Q: What chemical problem does this site on pyridoxal kinase, from a flowering plant, pose for a binder?

A: It combines greasy strand and helix surfaces with exposed backbone groups and charged loops. A binder has to cover the nonpolar parts while finding partners for the polar groups it takes out of water.

Q: The target sequence is: MVVITSVHIEDNLLLIGSHQKEKGQPPEQFRIVIPKIPAYFTGTGDLTTALLLGWSNKYPDNLDRASELAVSSLQALLYRTVNDYKTVGFDPQSSSLEIRLIQSRDDICNPQVNYKAEKYN

The starting design, an 80-residue minibinder, is: NSARFLIVVDSDGKVRVFPLEGTPVIVDPKEELELMIDFLRKILDELDEDSEELRRIIRFLRRILDELDDGEVVLSASFV

Modelled complex:
Amino acid sequence: MVVITSVHIEDNLLLIGSHQKEKGQPPEQFRIVIPKIPAYFTGTGDLTTALLLGWSNKYPDNLDRASELAVSSLQALLYRTVNDYKTVGFDPQSSSLEIRLIQSRDDICNPQVNYKAEKYN
Amino acid sequence: NSARFLIVVDSDGKVRVFPLEGTPVIVDPKEELELMIDFLRKILDELDEDSEELRRIIRFLRRILDELDDGEVVLSASFV
């Protein structure tokens, strides 16, 4: 199975996935539209990869579901991080933000799935 | 060639390959990448505007396929 984690398309990010379950068979292909957050973050690429790996091990036959969970966990963390900075009066676009990983543990482990895969086959 | 695996391409152009747990399946990683390239080209054709980022990803994946055909590329595995 193959995932392109984030591609800038117009005003959004796009996660693109393809999962061939059996050699010689057509793959299950999908995309997830991810809203851009108007802020700069550090460490999100490695975190996204770790979330995909973790959810893919839990759902090894459902890459679309694993990807939905990974994106939902990531977005919840990013929104919490931005909100924390805004609460103390920082401009989230003035510098790279340090992600609130420890405070977001529950959102990472039990995300509300708000980002759905659009299936292509 | 009977293992489960996940290939991740991030926005920095890093390619990482992770073995997954579970019952082994017969899947060819070259076929998986070819199917992704075909899918990316379809997405590129459907866009109203050209995407240089998608074109770079497609070219990058094609170079990986050429190296796999030579049988000399070892895909790195990363564990977190």
């Amino acid at each position: 199975m193959v995932v392109i984690t984030s591609v800038h398309i117009e005003d959004n990010l796009l996660l693109i996935g393809s999962h061939q379950k059996e050699k010689g068979q057509p793959p299950e292909q999908f995309r997830i539209v991810i809203p851009k957050i108007p802020a700069y973050f550090t460490g999100t690429g490695d975190l996204t990869t770790a979330l995909l790996l973790g959810w893919s091990n839990k759902y090894p036959d459902n890459l679309d579901r694993a990807s939905e969970l990974a994106v939902s966990s990531l977005q919840a963390l990013l929104y919490r991080t931005v909100n924390d900075y805004k609460t103390v009066g920082f401009d989230p676009q003035s510098s790279s933000l340090e992600i609130r990983l420890i405070q977001s543990r529950d959102d990472i482990c039990n995300p509300q799935v708000n980002y759905k895969a659009e299936k292509y086959n | 060639n009977s293992a489960r695996f996940l290939i991740v391409v991030d926005s920095d152009g890093k390619v990482r390959v992770f073995p997954l747990e579970g019952t082994p399946v017969i899947v060819d990683p070259k076929e998986e990448l070819e199917l992704m390239i075909d899918f990316l080209r379809k997405i590129l054709d459907e866009l109203d505007e050209d995407s240089e980022e998608l074109r770079r990803i497609i070219r990058f994946l094609r170079r990986i396929l050429d190296e796999l055909d030579d049988g000399e590329v070892v895909l790195s595995a990363s564990f977190v």

What kind of evidence is there?

A: Every structure and binding outcome here is a computed estimate, and none has been measured. Substitutions are always in the binder, and each round is compared with the working design, the best so far.

Q: Round 1 makes Leu6Phe, Phe18Leu, Leu20Ile and Glu21Ala. What happens?

A: On the target, Leu6 touches Met1, Leu52 and Leu53, Phe18 covers Thr49 and Leu53, Leu20 meets Met1 and Ser56, and Glu21 makes a backbone hydrogen bond to Asn57. Predicted binding is reduced, so the starting design stays. Phe6 reaches additional residues, but Leu18 and Ile20 touch only the target's Leu53, and Ala21 has no steady contact. Thinner coverage of this helix may outweigh the gain, though no single substitution can be blamed.

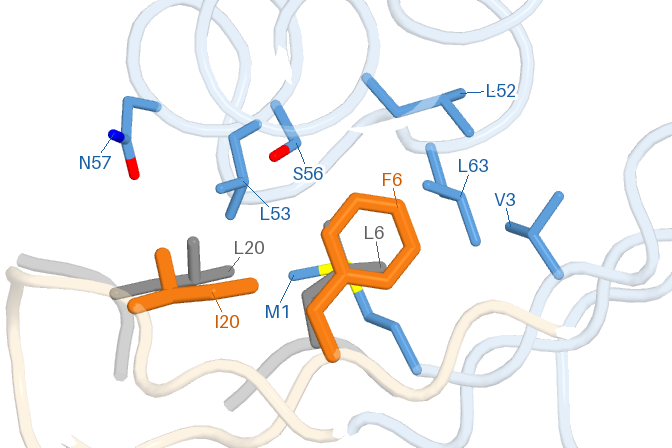
Leu6Phe and Leu20Ile near target Met1, Leu52 and Leu53, with old side chains gray, new ones orange and target residues blue. Dashes in these pictures mark polar contacts in a single prediction; the text goes by what most predictions agree on, which may be fewer bonds.

Q: Round 2 tries Phe18Leu alone. Does the ring matter?

A: Phe18 lies on the binder's second strand, against target Thr49 and Leu53. Predicted binding is unchanged, and the substitution is not kept. Leucine reaches both residues, so a smaller nonpolar side chain seems sufficient.

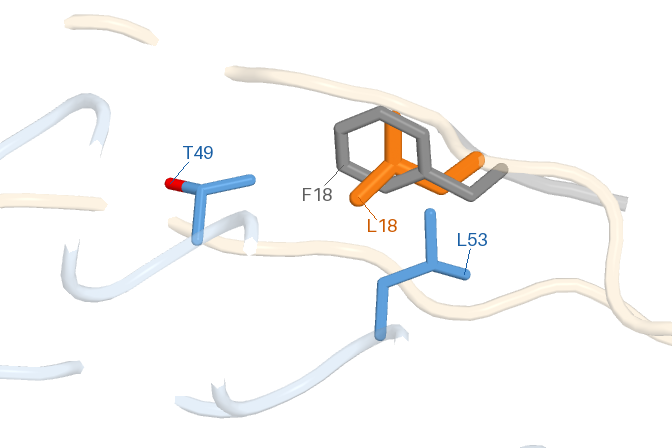
Phe18Leu beside target Thr49 and Leu53.

Q: What about Phe5Tyr, Phe18Tyr, Leu35Ala and Phe39Tyr in round 3?

A: Phe5 pairs its backbone with target Met1, and Phe18 covers the same helical patch. From the binder's first helix, Leu35 contacts target Gln20, Pro27 and Gln29, while Phe39 sits among target Ile16, Gln29, Phe30 and Tyr120. Predicted affinity is much lower, and the set is dropped. No reliable pose emerges, so shortening Leu35 or burying a hydroxyl at position 39 are only possible causes.

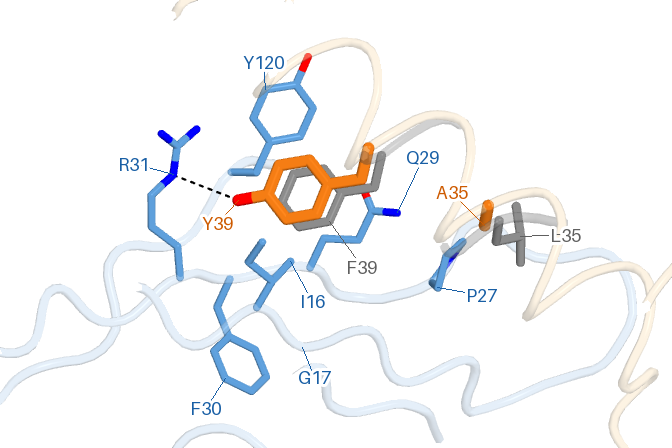
Phe39Tyr and Leu35Ala near target Ile16, Pro27, Gln29 and Phe30.

Q: Round 4 brings Ser11Met, Glu32Lys, Glu53Gln and Leu54Phe. How does it fare?

A: Ser11 grazes target Thr5 and Ser6, and Glu32 hydrogen bonds to the backbone of target Met1 and Gln20. Glu53 and Leu54 rest on target Val7, with Glu53 also bonding to the target's His8 backbone. Predicted binding is sharply reduced, and nothing is kept. The placement is too uncertain to read, but lysine cannot accept hydrogen bonds as Glu32 can, which may contribute.

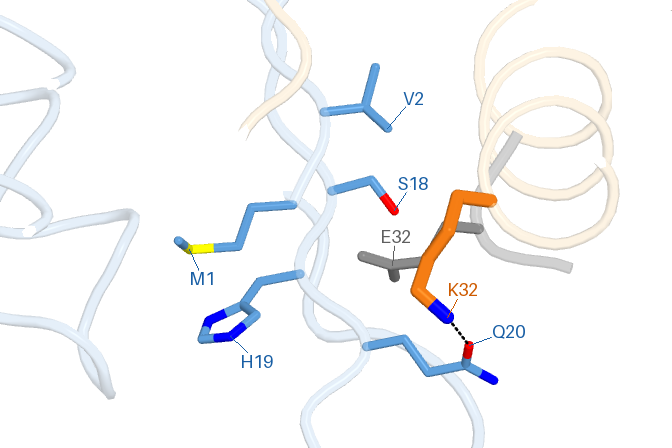
Glu32Lys near target Met1 and Gln20.

Q: And round 5, with Phe5Tyr, Pro19Glu, Leu35Asn and Val80Leu?

A: Phe5 and Leu35 have the contacts just described, while Pro19 and Val80 have no steady ones. Predicted affinity holds level, so the starting design remains. Tyr5 keeps the backbone pairing. Asn35 retains target Pro27 and Gln29 but loses Gln20, and binder Ile26 lets go of target Lys23. Opposing effects could be hidden in such a mixture.

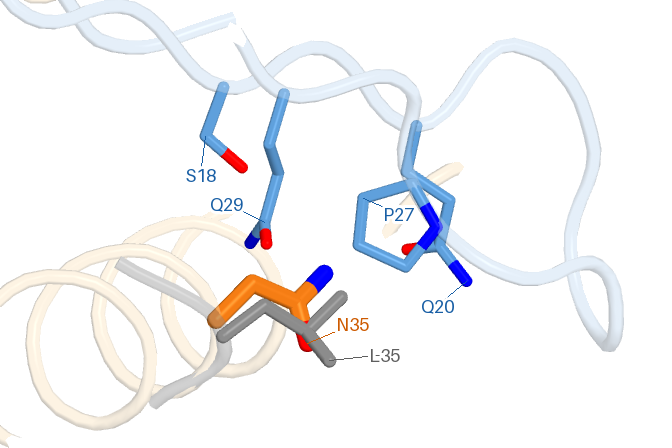
Leu35Asn near target Gln20, Pro27 and Gln29.

Q: Round 6 combines Glu21Tyr, Ile26Ala, Met36Trp and Leu40Ile. What do they replace?

A: Glu21 bonds to target Asn57, and Ile26 pairs with target Lys23. Met36 nestles among target Val2, Ile4, Ile16, Gly17 and Ser18, with Leu40 also on Ile16. The prediction is for much lower affinity, and the set is discarded. There is no dependable pose. Rigid tryptophan may not fit where flexible methionine does, but that change is not isolated.

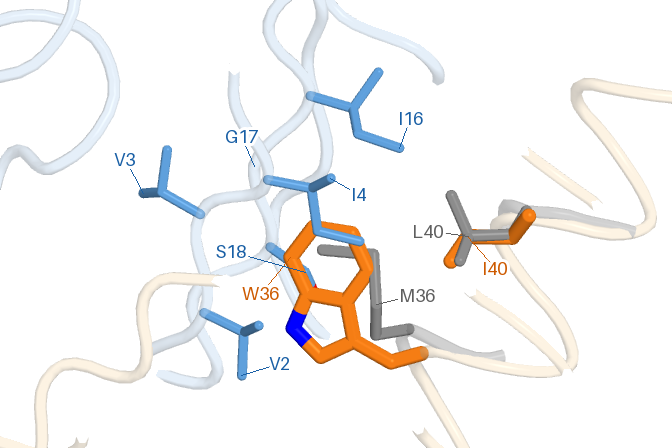
Met36Trp and Leu40Ile near target Val2, Ile4 and Ile16.

Q: What does Ile26Asp do in round 7?

A: Ile26, in a binder loop, lies against target Lys23 and shares a backbone hydrogen bond with it. Predicted binding is improved, and Asp26 enters the working design. Both contacts persist, and binder Val27 now touches target Gln20. A negative charge plausibly suits this lysine-bearing loop, although no salt bridge appears at this stage.

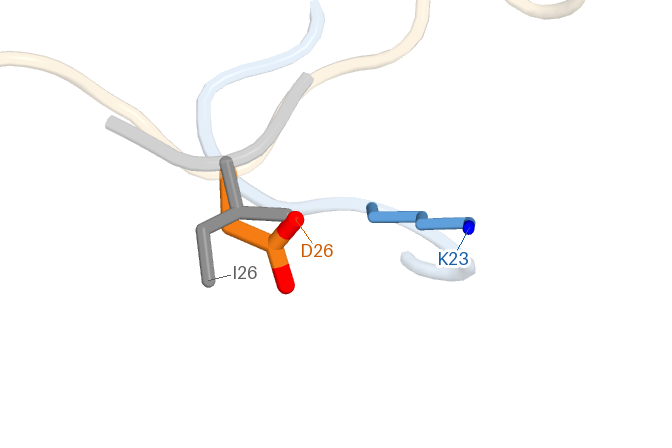
Ile26Asp beside target Lys23.

Q: Round 8 shortens a side chain with Glu53Asp. What follows?

A: Glu53, on the binder's second helix, touches target Val7 and bonds to the His8 backbone. Predicted binding stays about the same, and glutamate is retained. Aspartate only brushes those residues, suggesting that these contacts add little here.

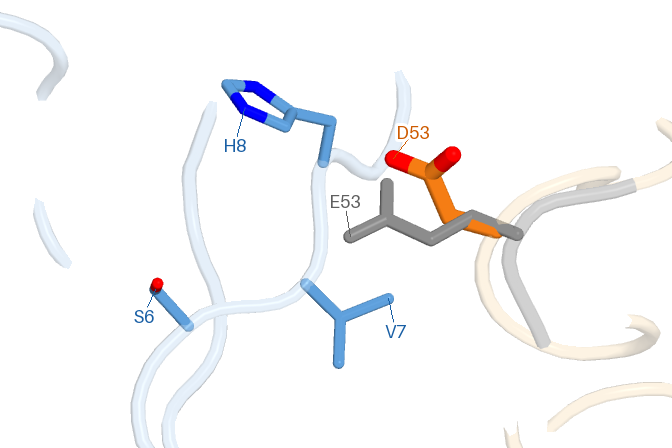
Glu53Asp near target Val7 and His8.

Q: How about Glu32Gly in round 9?

A: Glu32 rests against target Met1 and Gln20 and hydrogen bonds to their backbones. Predicted affinity is lower, so Glu32 stays. Glycine loses both bonds and scarcely reaches target Val2 and Gln20. The carboxylate probably ties these two target segments to the binder, and glycine may also loosen the binder's helix.

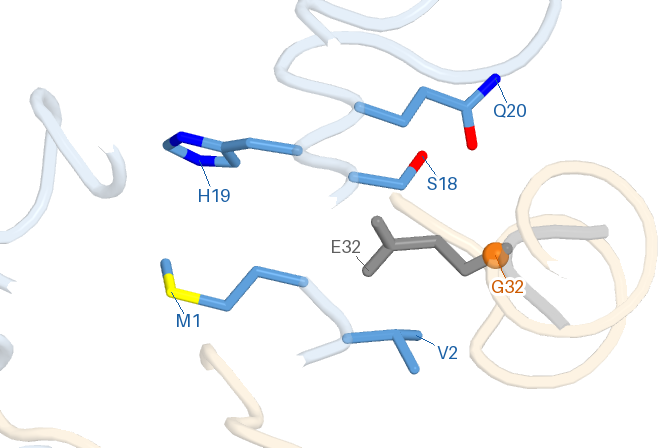
Glu32Gly near target Met1, Val2 and Gln20.

Q: Round 10 tests Phe5Tyr by itself. What is the result?

A: Phe5, on the binder's first strand, pairs with target Met1 through the backbone. Predicted binding is improved, and Tyr5 is carried forward. The pairing persists, binder Glu32 gains target Val2 and binder Leu54 gains target Ile9, while Asp26 loses some contact with target Lys23. The hydroxyl has no evident target partner, so the contacts do not clearly explain the gain.

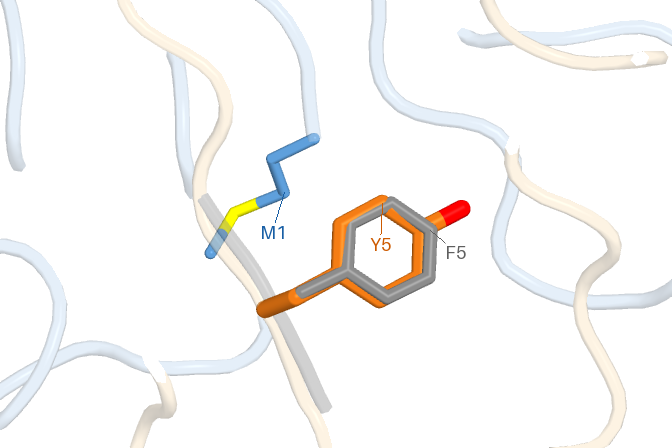
Phe5Tyr beside target Met1.

Q: And Leu35Asn by itself, in round 11?

A: Leu35 leans on target Gln20 and Pro27 and makes a backbone hydrogen bond to Gln29. Predicted binding is reduced, and leucine stays. Asparagine again loses Gln20, while binder Asp26 loses its backbone bond to target Lys23 and binder Arg16 leaves target Thr49. A nonpolar side chain probably seats this region better. In round 5, Tyr5 may have offset that cost.

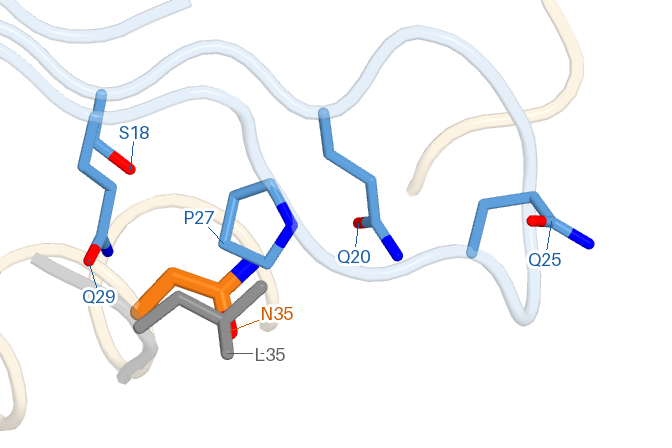
Leu35Asn near target Gln20, Pro27 and Gln29.

Q: Round 12 adds one carbon with Val9Ile. Does it register?

A: Val9 pairs its backbone with target Val3 and Thr5 and touches Ile4. Predicted affinity is essentially unchanged, so valine remains. Isoleucine preserves the pairing and the Ile4 contact, as might be expected of another branched, strand-friendly residue.

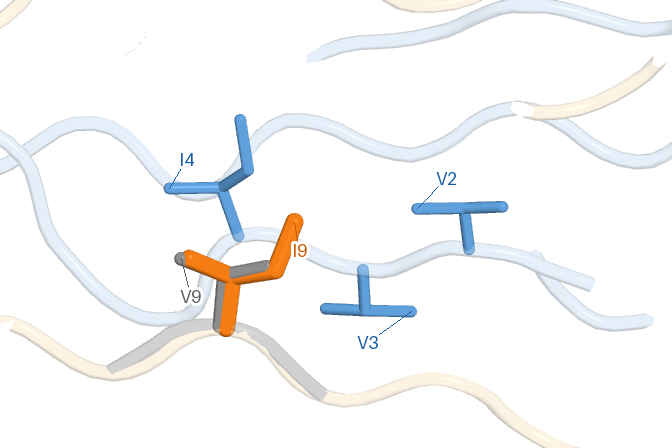
Val9Ile near target Val3 and Ile4.

Q: What about Phe18Tyr in round 13?

A: Phe18 still covers target Thr49 and Leu53. Predicted binding shows no real change, and tyrosine is not adopted. It covers the same pair, though binder Arg16 loses target Thr49. The patch appears to accept several sizeable hydrophobic side chains.

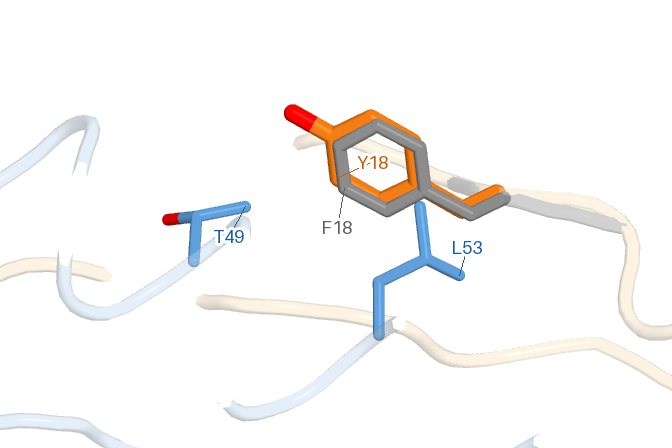
Phe18Tyr beside target Thr49 and Leu53.

Q: Round 14 joins Phe18Leu, Thr23Glu, Glu53Asp and Ile57Ala. How do they do together?

A: Phe18 sits on its helical patch, Thr23 has no steady contact, Glu53 engages target Val7 and His8, and Ile57 touches target Ile4. Predicted affinity is higher, and all four join the working design. Leu18, Asp53 and Ala57 keep their predecessors' partners, and Glu23 makes no steady contact. Binder Lys14 gains a salt bridge to target Asp46, and binder Val8 reaches target Leu52. Smaller side chains may let the binder settle differently, but no one substitution earns the credit; Leu18 and Asp53 were each neutral alone.

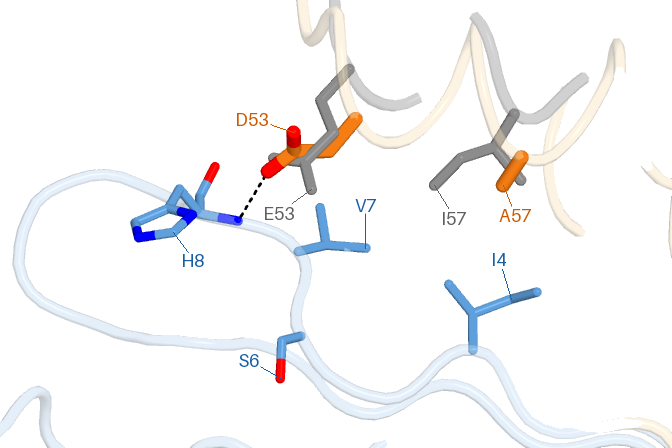
Glu53Asp and Ile57Ala near target Ile4, Val7 and His8.

Q: Round 15 makes Arg4Val, Ile7Lys, Glu31Lys and Asp53Asn. What happens?

A: Arg4 bonds to the backbone of target Pro60. Ile7 pairs with target Met1 and Val3 and touches Val2. Glu31 bonds to target Gln20 and Gly24 and lies against Lys23, while Asp53 bonds to target His8. Predicted binding is greatly reduced, and the set is rejected. With no trustworthy pose, a buried charge at position 7 and repulsion between binder Lys31 and target Lys23 remain guesses.

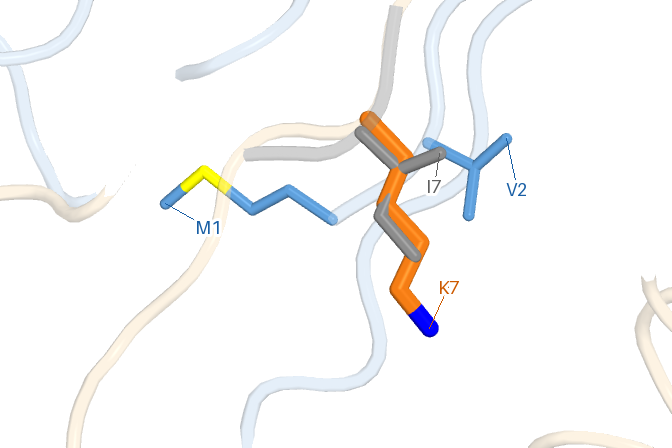
Ile7Lys beside target Met1 and Val2.

Q: What comes of Leu40Ala in round 16?

A: Leu40 touches target Ile4 and Ile16. Predicted binding is unchanged, and leucine is kept. Alanine hardly reaches either, but small gains elsewhere, including a backbone bond from binder Ser11 to target Thr5, may compensate.

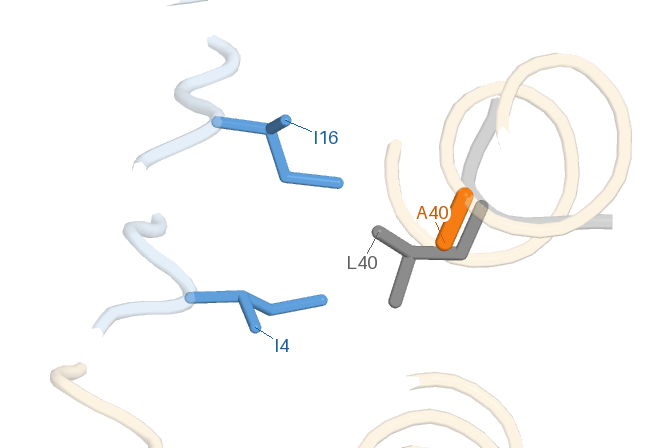
Leu40Ala near target Ile4 and Ile16.

Q: And Ser11Gly in round 17?

A: Ser11, in a loop, rests on target Ser6. Predicted affinity stays level, so serine remains. Glycine only skims target Thr5 and Ser6, suggesting that this side chain contributes little.

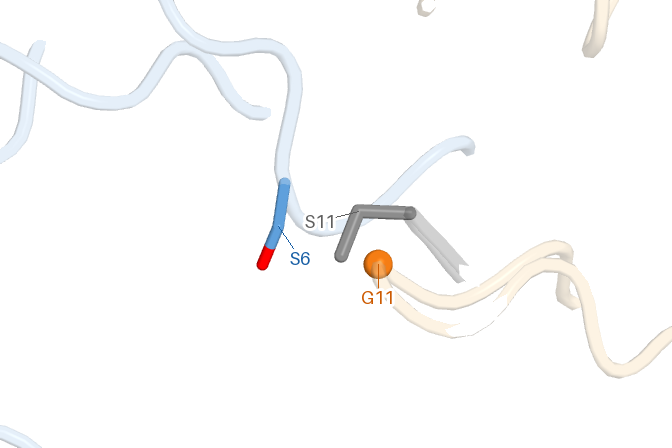
Ser11Gly beside target Ser6.

Q: Round 18 tries Asp26Val, Asp53Glu, Ala57Ile and Arg62Glu. Where does that lead?

A: Asp26 now forms a salt bridge with target Lys23, despite lying near target Glu22. Asp53 engages target Val7 and His8, Ala57 touches target Ile4, and Arg62 has no steady contact. Predicted affinity is far lower, and none is kept. Glu53 and Ile57 hold the same partners, but Val26 cannot form the salt bridge, and the one between binder Lys14 and target Asp46 also disappears. Losing both charge pairs is a plausible cause, consistent with round 7.

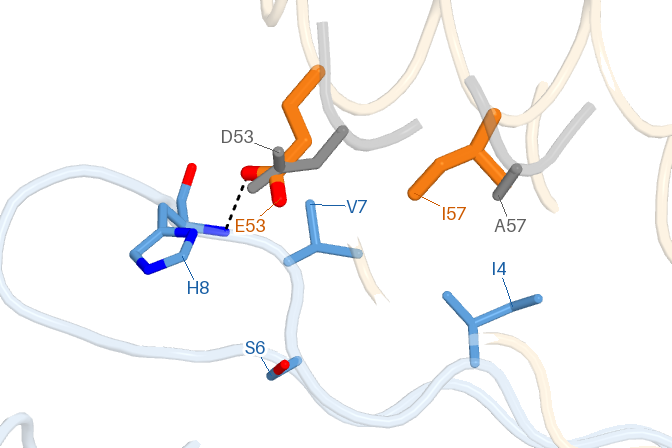
Asp53Glu and Ala57Ile near target Ile4, Val7 and His8.

Q: What about Arg16Ala, Glu31Asn, Glu32Arg and Glu49Leu in round 19?

A: Arg16 forms a salt bridge with target Asp46 and bonds to Thr49. Glu31 and Glu32 hydrogen bond around target Gln20, and Glu49 is only just in reach of target Glu10. Predicted binding is severely reduced, so the working design stands. No convincing pose is found. Removing several polar anchors at once is a likely reason, though their shares cannot be separated.

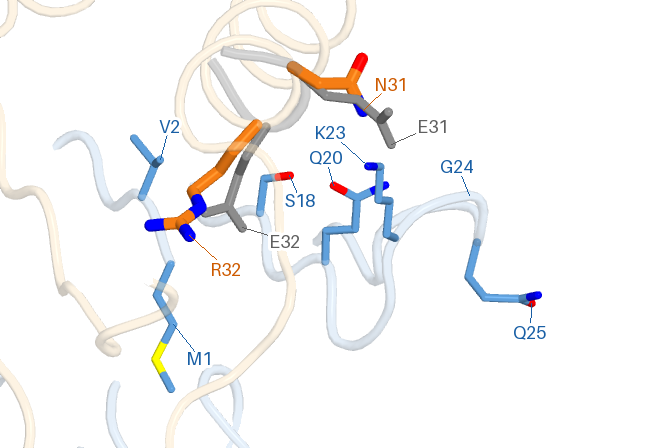
Glu32Arg and Glu31Asn near target Met1, Gln20 and Lys23.

Q: Which design is best overall?

A: The one from round 14, carrying Phe5Tyr, Phe18Leu, Thr23Glu, Ile26Asp, Glu53Asp and Ile57Ala. Its predicted binding is much improved over the start, and its interface is modelled with confidence.

Its sequence is: NSARYLIVVDSDGKVRVLPLEGEPVDVDPKEELELMIDFLRKILDELDEDSEDLRRAIRFLRRILDELDDGEVVLSASFV

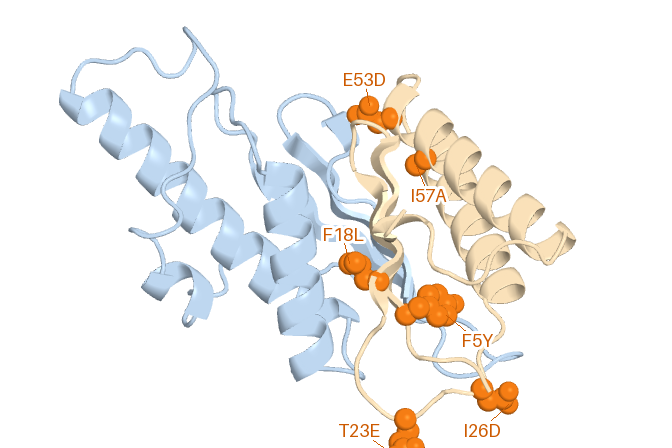
The final complex, with the target pale blue, the binder pale orange and side chains that differ from the start as orange spheres.

Q: What does this target want from a binder?

A: The predictions favor a strand, at binder positions 5 to 9, that pairs with the backbone of target Met1, Val3 and Thr5, with tyrosine at 5 and nonpolar residues at 6 to 9. Binder Met36, Phe39 and Ile43 cover the target's sheet around Ile16, though none is tested alone. Position 35 prefers leucine to asparagine, while 18 accepts leucine, phenylalanine or tyrosine.

Around that core, they favor binder Asp26 beside target Lys23, Glu31 and Glu32 bonding around target Gln20, and Lys14 and Arg16 facing target Asp46. Binder positions 11 and 40 tolerate smaller residues. The clearest things to avoid are glycine at 32 and asparagine at 35. Combinations that put positive charge at 7, 31 or 32, tryptophan at 36 or valine at 26 are also disfavored, though the blame within each is uncertain.